The target is a DUF6894 domain-containing protein from Rhizobiaceae.

Target sequence: MTRYFFHICSRAERIEDREGADFNTLNAALDDARLAAREILAEDVRKGQVDETRMFEIVDESGRLVARMPFSDAIN

Starting nanobody, numbered sequentially along the chain: QVQLVESGGGLVQAGGSLRLSCAASGATYIIDLMTWFRQAPGKEREFVAAVNLDFGSTTYLPSVKGRFTISRDNAKNTVYLQMSSLKPEDTAVYYCGGIEKGKTTEIENQDYWGQGTQVTVSS

The two are predicted to dock like this:
Amino acid sequence: MTRYFFHICSRAERIEDREGADFNTLNAALDDARLAAREILAEDVRKGQVDETRMFEIVDESGRLVARMPFSDAIN
Amino acid sequence: QVQLVESGGGLVQAGGSLRLSCAASGATYIIDLMTWFRQAPGKEREFVAAVNLDFGSTTYLPSVKGRFTISRDNAKNTVYLQMSSLKPEDTAVYYCGGIEKGKTTEIENQDYWGQGTQVTVSS
């Protein structure tokens, strides 16, 4: 189990994930991030305020950037 | 295609400074993240710093935060790593990497790599 932090980054701001979540693999963390991005985009559509330029920056417990996921890539 | 060329490496005394450059050429508009990595002898390559080319945001390895600064010159398609307060443990080959827009990427798997530039910090 490794704790990963899922920061949301855009041109306007960086929203830091202070809690994080534990996953056995980075791929599991990426799968969770994909689902979370889809939920965020769905809510934005309901509000009429979609920003597809956002992305997750995924950081491990040692502070290393280990992955990034554009929100646009979550909706294949 | 995108080509990355590092420069600025060298031999420096502990406490000194160096500025590394990574010049990008080719279809550079397809890249939105540029990254510095380093690899010391006998060790795995490790992430050092990244800059998002669309947002301007930066991320650093905690052990270099406050000593290293990543920056960019969009007019020259060049990213810099300003290294200060250098220590012998910073000795490594430094690599520049680039990641194409629009896809999920594990940071260790850059789409483009430079050839590397040696930084040696003597005590």

The structures and binding outcomes we discuss are all computer predictions, not measurements.

## Variant 1: I99L and T105S

With I99L and T105S, both in CDR3, engagement with the target is predicted to intensify. L99 rests against the target's R68, which isoleucine only grazed, and S105 keeps the backbone-to-backbone hydrogen bond with that arginine. A snugger fit may help, though we cannot separate the swaps. Both carry forward into our parent sequence, the best design so far.

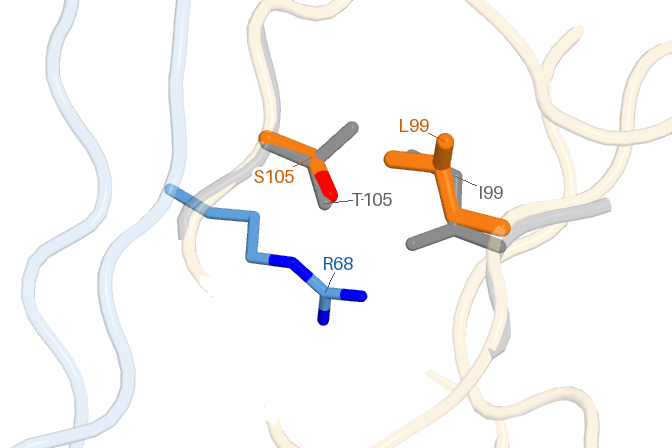
I99L and T105S beside target R68, with old side chains gray, new ones orange and target residues blue. Dashes in these pictures mark polar contacts in a single prediction; the text follows the consensus of the predictions, so the two can differ.

## Variant 2: L99F and T104S

In the L99F, T104S variant, predicted recognition is far poorer than in the parent sequence. F99 still meets the target's R68. Serine, lacking threonine's methyl group, keeps a side-chain hydrogen bond to target D73 but loses the backbone one, along with contact to target L30. That looser fit may contribute.

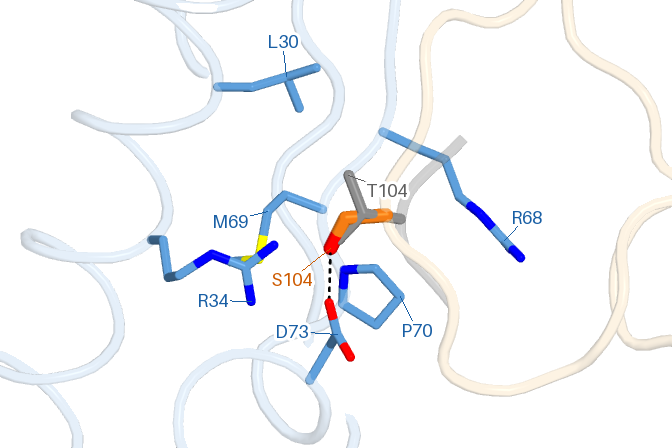
T104S near target L30, M69 and D73.

## Variant 3: S105T and E106Q

Consider S105T with E106Q, a pair expected to worsen binding. The backbone bond from 105 to target R68 survives, and Q106 stays against target L26 while adding a hydrogen bond to N27. These contacts don't explain the decline.

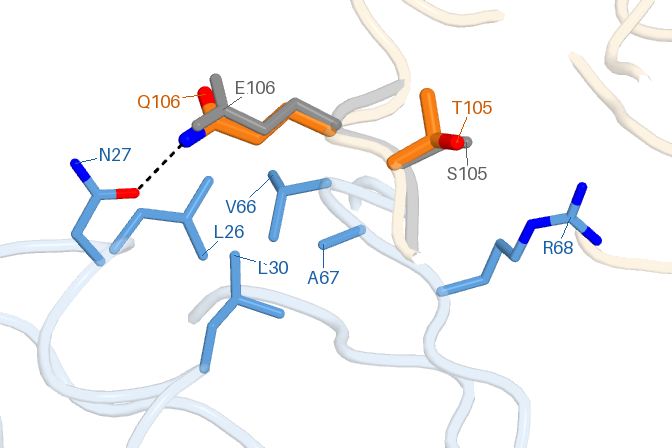
S105T and E106Q near target L26, N27 and R68.

## Variant 4: S57N and L99D

The S57N, L99D variant's modelled engagement fades. In CDR2, N57 gains a hydrogen bond to the target's E57, while D99 trades nonpolar contact for a salt bridge with target R68. However, the binder's K103 loses its backbone bond to R68, which may offset those gains.

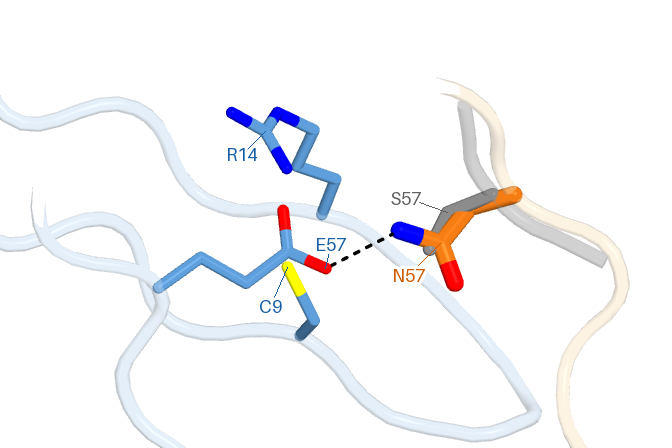
S57N near target C9, R14 and E57.

## Variant 5: F55N and E106D

With F55N and E106D, predicted recognition falls far below the parent sequence's. In CDR2, F55 covered the target's C9, S10, R11 and M55; the smaller, polar asparagine reaches only S10 and R11. D106 still touches target L26. Uncovering the nonpolar cysteine and methionine is a plausible cost.

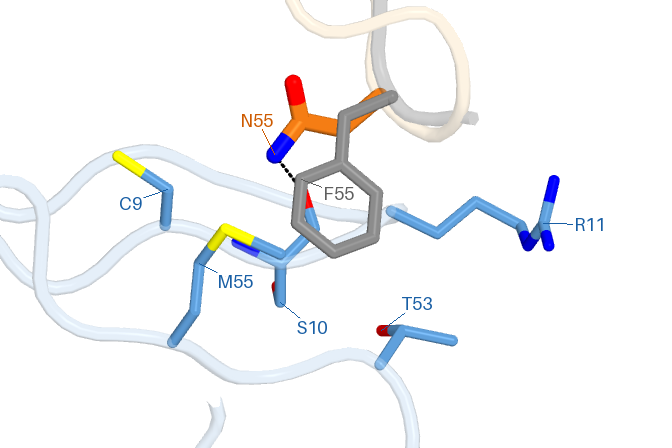
F55N near target C9, S10, R11 and M55.

## Variant 6: S57D and S105Q

Take S57D with S105Q, which the model expects to weaken binding. Q105 preserves the backbone bond to target R68. But where serine only brushed the target's E57, aspartate puts one negative charge beside another, so repulsion is a reasonable suspect.

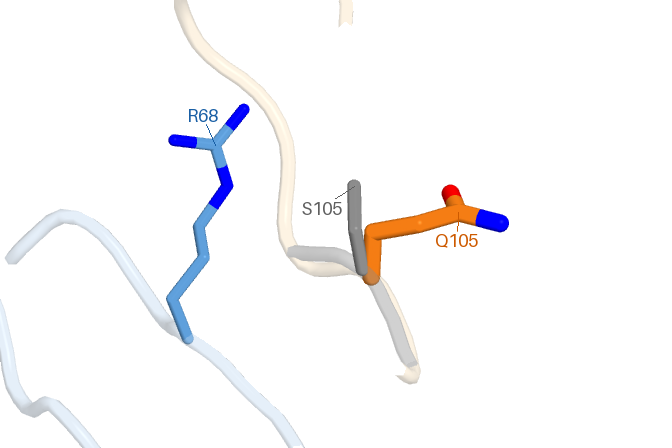
S105Q beside target R68.

## Variant 7: D32F and L99Q

The D32F, L99Q variant's predicted engagement drops sharply, and the model cannot place it reliably. In the parent sequence, D32 in CDR1 forms a salt bridge with target R68, and L99 lies against that same residue. Phenylalanine cannot supply the charge, and glutamine is more polar than leucine, so either swap could matter.

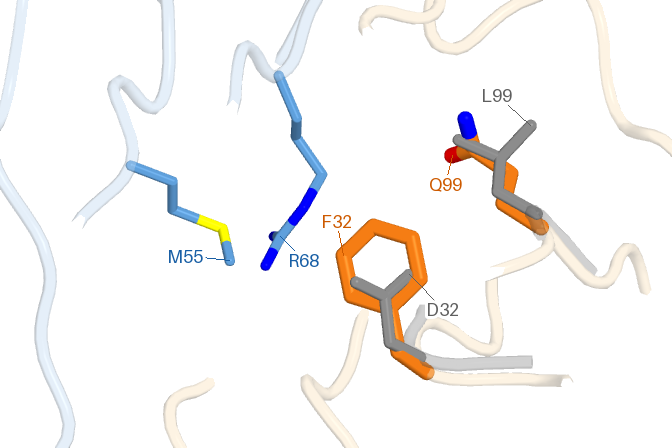
D32F and L99Q near target M55 and R68.

## Variant 8: F55A and S57Y

For F55A with S57Y, computed recognition about equals that of the parent sequence, which we keep. Alanine retains only target R11, but the new tyrosine spreads over the target's C9, S10, M55 and E57. One ring seems to stand in for the other, suggesting this patch can be covered from either position.

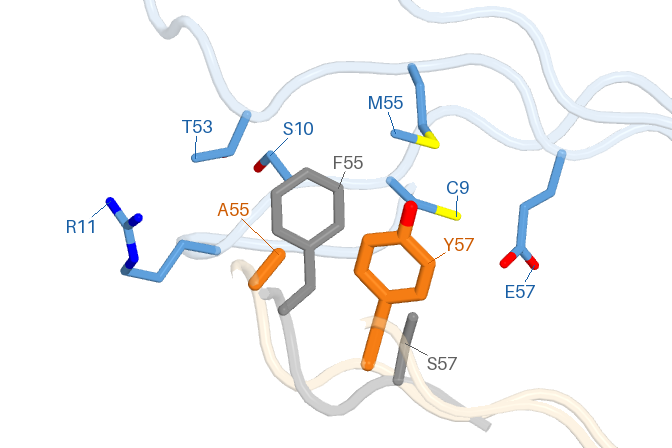
F55A and S57Y near target C9, S10, R11, M55 and E57.

## Variant 9: E100D and K103L

Now consider E100D and K103L in CDR3, predicted to worsen binding greatly. Both positions hydrogen-bond to target R68 through their backbones, before and after, so the contacts leave this unexplained. Perhaps the original side chains help shape the loop.

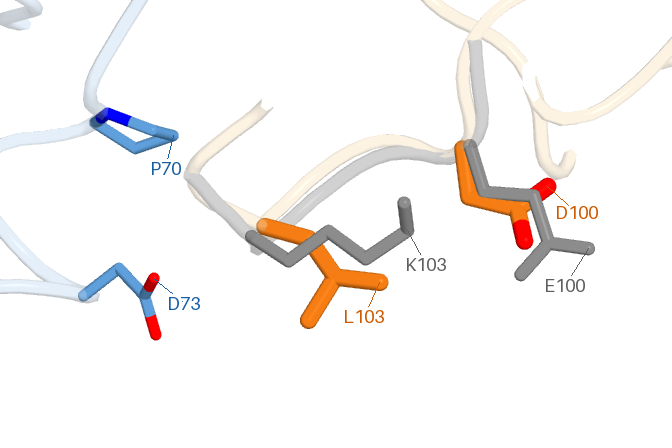
E100D and K103L near target P70 and D73.

## Variant 10: L33R and T104S

With L33R and T104S, modelled engagement fades steeply. In CDR1, L33 only skimmed target L65 and R68; arginine forms a salt bridge with target E57 but brings positive charge close to R68. S104 keeps its hydrogen bonds to target D73 this time, yet again loses L30. Both the repulsion and the missing methyl group could contribute.

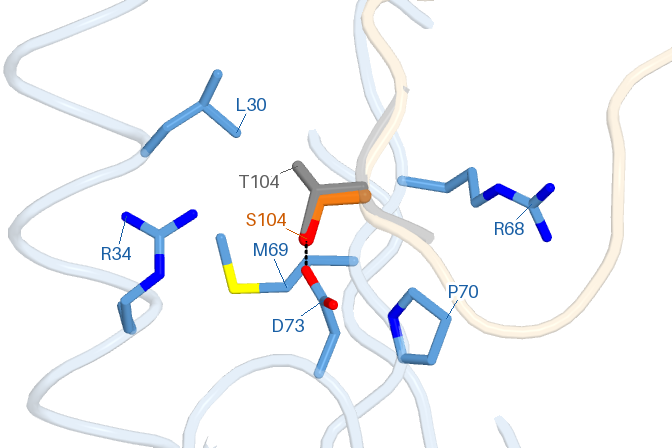
T104S near target L30, M69 and D73.

## Variant 11: D32Q and S57I

In the D32Q, S57I variant, recognition is predicted to be much poorer. Q32 replaces the salt bridge to target R68 with a neutral hydrogen bond, and the binder's K103 loses its bond there. I57 only skims the target around C9 and R14. Together with variant 7, this suggests that the charge at 32 matters.

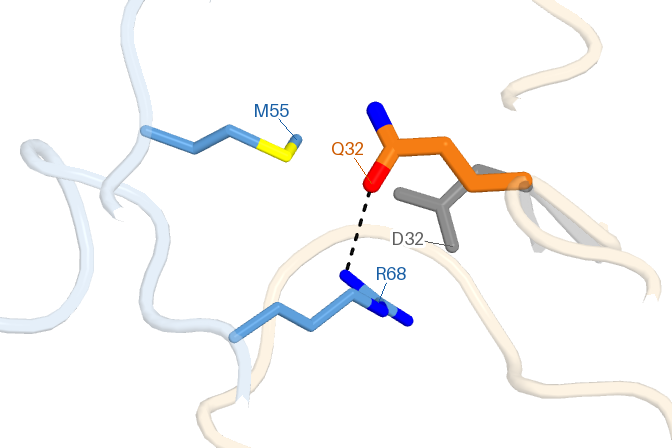
D32Q near target M55 and R68.

## Variant 12: N52I and T104N

Next come N52I and T104N, expected to reduce binding. In CDR2, I52 settles against target M55 and E57, which asparagine hardly reached. N104 leaves target L30, M69 and D73 for a backbone bond to R68. The binder's framework residues F47, L61 and P62 also lose contacts with the target's S62, R64 and L65, so a shifted pose may outweigh the new packing.

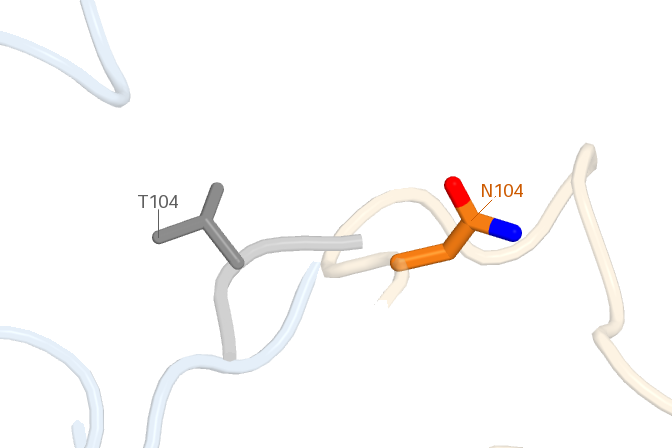
T104N, with the old binder laid onto the new pose and no target residue close enough to draw.

## Variant 13: S105V and I107L

The S105V, I107L variant's predicted engagement weakens greatly. V105 keeps its backbone bond to target R68 and adds side-chain contact. Like isoleucine, L107 in CDR3 lies along target L65, V66 and A67, pairing its backbone with V66. Nothing in these contacts accounts for so large a drop.

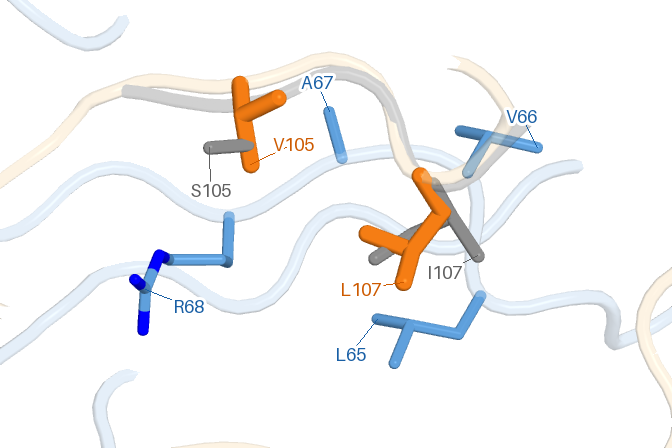
S105V and I107L near target L65, V66, A67 and R68.

## Variant 14: D54Y and S105R

With D54Y and S105R, modelled recognition is far below the parent sequence's. In CDR2, position 54 trades a backbone bond to target R11 for contact with T53. R105 maintains the backbone pairing with target R68, but a bulky, positive side chain may be awkward beside another arginine.

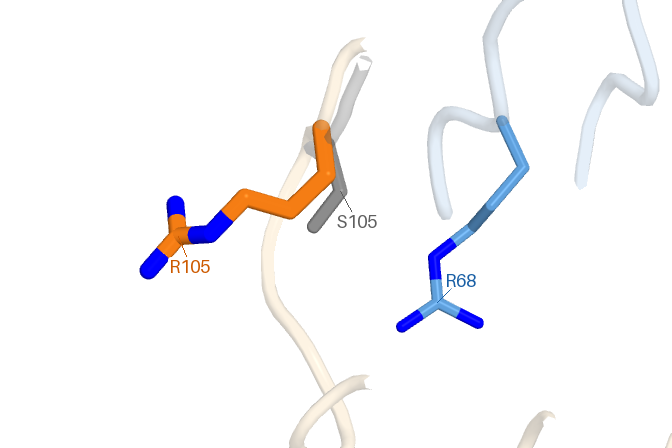
S105R beside target R68.

## Variant 15: T104M and S105Y

Consider T104M with S105Y, predicted to worsen binding severely. No trustworthy placement emerges, so we have no new contacts to read. Methionine lacks the hydroxyl that threonine offered target D73, and both swaps enlarge a stretch of CDR3 that lay close against the target, so crowding is possible.

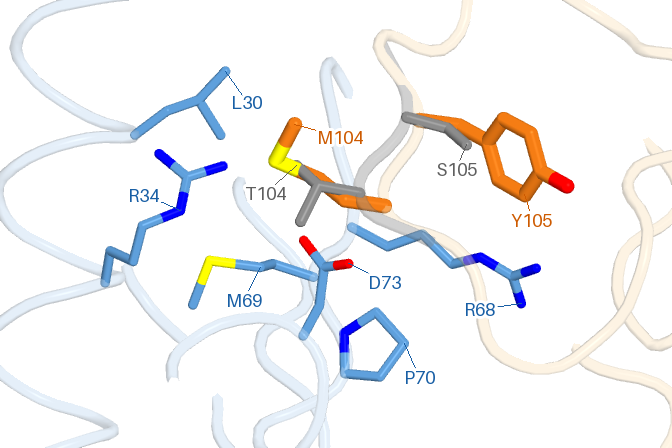
T104M and S105Y near target L30, R68, M69 and D73.

## Variant 16: F55L and I107L

The F55L, I107L variant's engagement is predicted to strengthen. L55 covers target C9, S10, R11 and M55 as phenylalanine did, so this patch apparently needs no aromatic ring. L107 preserves the contacts along target L65 to A67, and target L30 now meets the binder's E106 instead of T104. We cannot credit either swap alone, but sharing I107L with variant 13 casts suspicion on S105V there. Both swaps join the parent sequence.

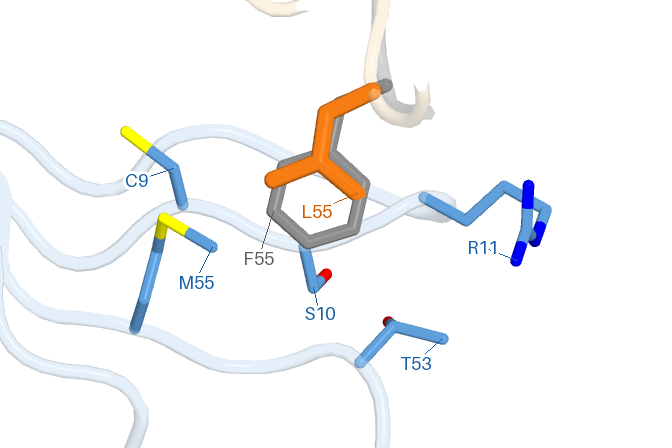
F55L near target C9, S10, R11 and M55.

## Variant 17: T104I and L107K

For T104I with L107K, predicted recognition is far poorer than in the new parent sequence, and the binder's position is uncertain. Isoleucine removes the hydroxyl facing target D73, while lysine brings charge to the nonpolar stretch from target L65 to A67. Either could be costly.

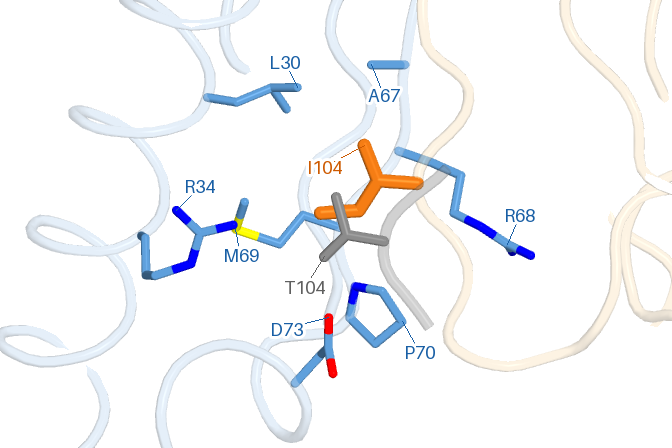
T104I, with the variant laid onto the earlier design's pose, near target L30, M69 and D73.

## Variant 18: D54E and T104V

Take D54E and T104V, expected to weaken binding. E54 makes a backbone bond to target R11, which aspartate now only brushes in the parent sequence. Valine mimics threonine's shape and touches target L30, M69 and D73, but the hydrogen bonds to D73 disappear. Shape alone seems insufficient here.

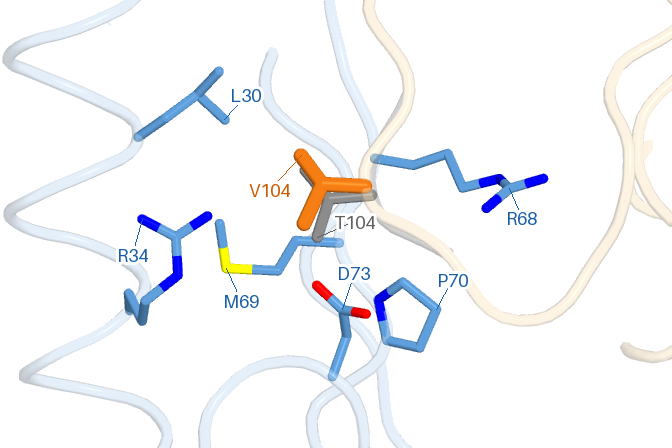
T104V near target L30, M69 and D73.

## Variant 19: L33E and L99M

With L33E and L99M, computed engagement falls sharply. M99 only grazes target R68, as L99 now does. E33 replaces a light touch with a salt bridge to R68, but sits near the target's negative E57, and the binder's K103 loses its bond to R68. This mirrors variant 10: either charge at 33 finds a like-charged neighbour, which may explain both results.

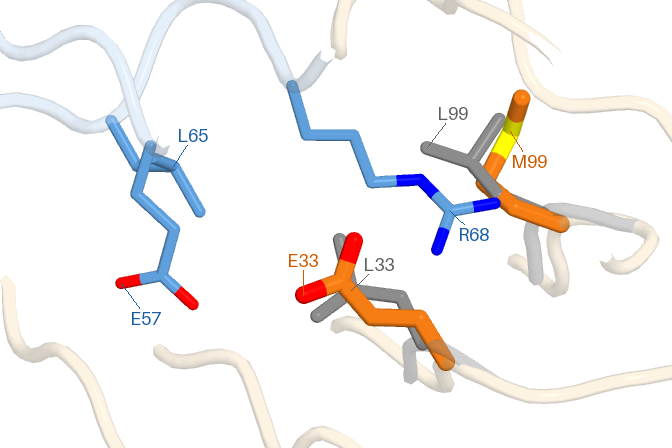
L33E and L99M near target E57, L65 and R68.

## What this target wants

The best design overall is variant 16, carrying I99L, T105S, F55L and I107L. It is predicted to bind far better than the starting nanobody, with a confidently modelled interface.

Final sequence: QVQLVESGGGLVQAGGSLRLSCAASGATYIIDLMTWFRQAPGKEREFVAAVNLDLGSTTYLPSVKGRFTISRDNAKNTVYLQMSSLKPEDTAVYYCGGLEKGKTSELENQDYWGQGTQVTVSS

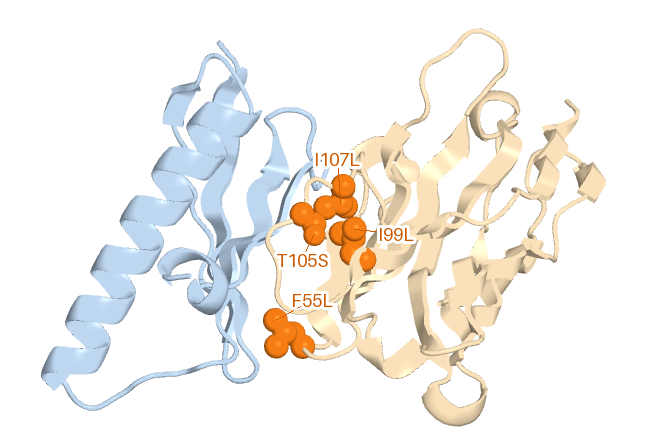
The final complex, with the target pale blue, the binder pale orange and the side chains that differ from the start as orange spheres.

Since the swaps came in pairs, our position-by-position advice is inference. The predictions favor a CDR3 lying along the target's strand, with the backbones of S105 and L107 bonded to target R68 and V66. They favor small serine at 105 and nonpolar leucine at 107 and 99. Threonine suits 104, offering a hydroxyl to target D73 and nonpolar contact to M69; every variant replacing it fares worse. E106 lies against target L26 and L30.

Target R68 is the hub, and the predictions favor keeping the binder's negative D32 beside it, with E100 and K103 bonding through their backbones. From CDR2, they favor nonpolar cover over target C9 and M55, supplied by leucine at 55, while the binder's S57 hydrogen-bonds to target E57. Framework residues F47, L61 and P62 rest on the target's loop from S62 to L65.

The predictions discourage either charge at binder position 33, negative charge at 57, removing the charge at 32, and extra bulk at 104 or 105. They also caution against chasing new salt bridges or hydrogen bonds at the expense of the existing fit.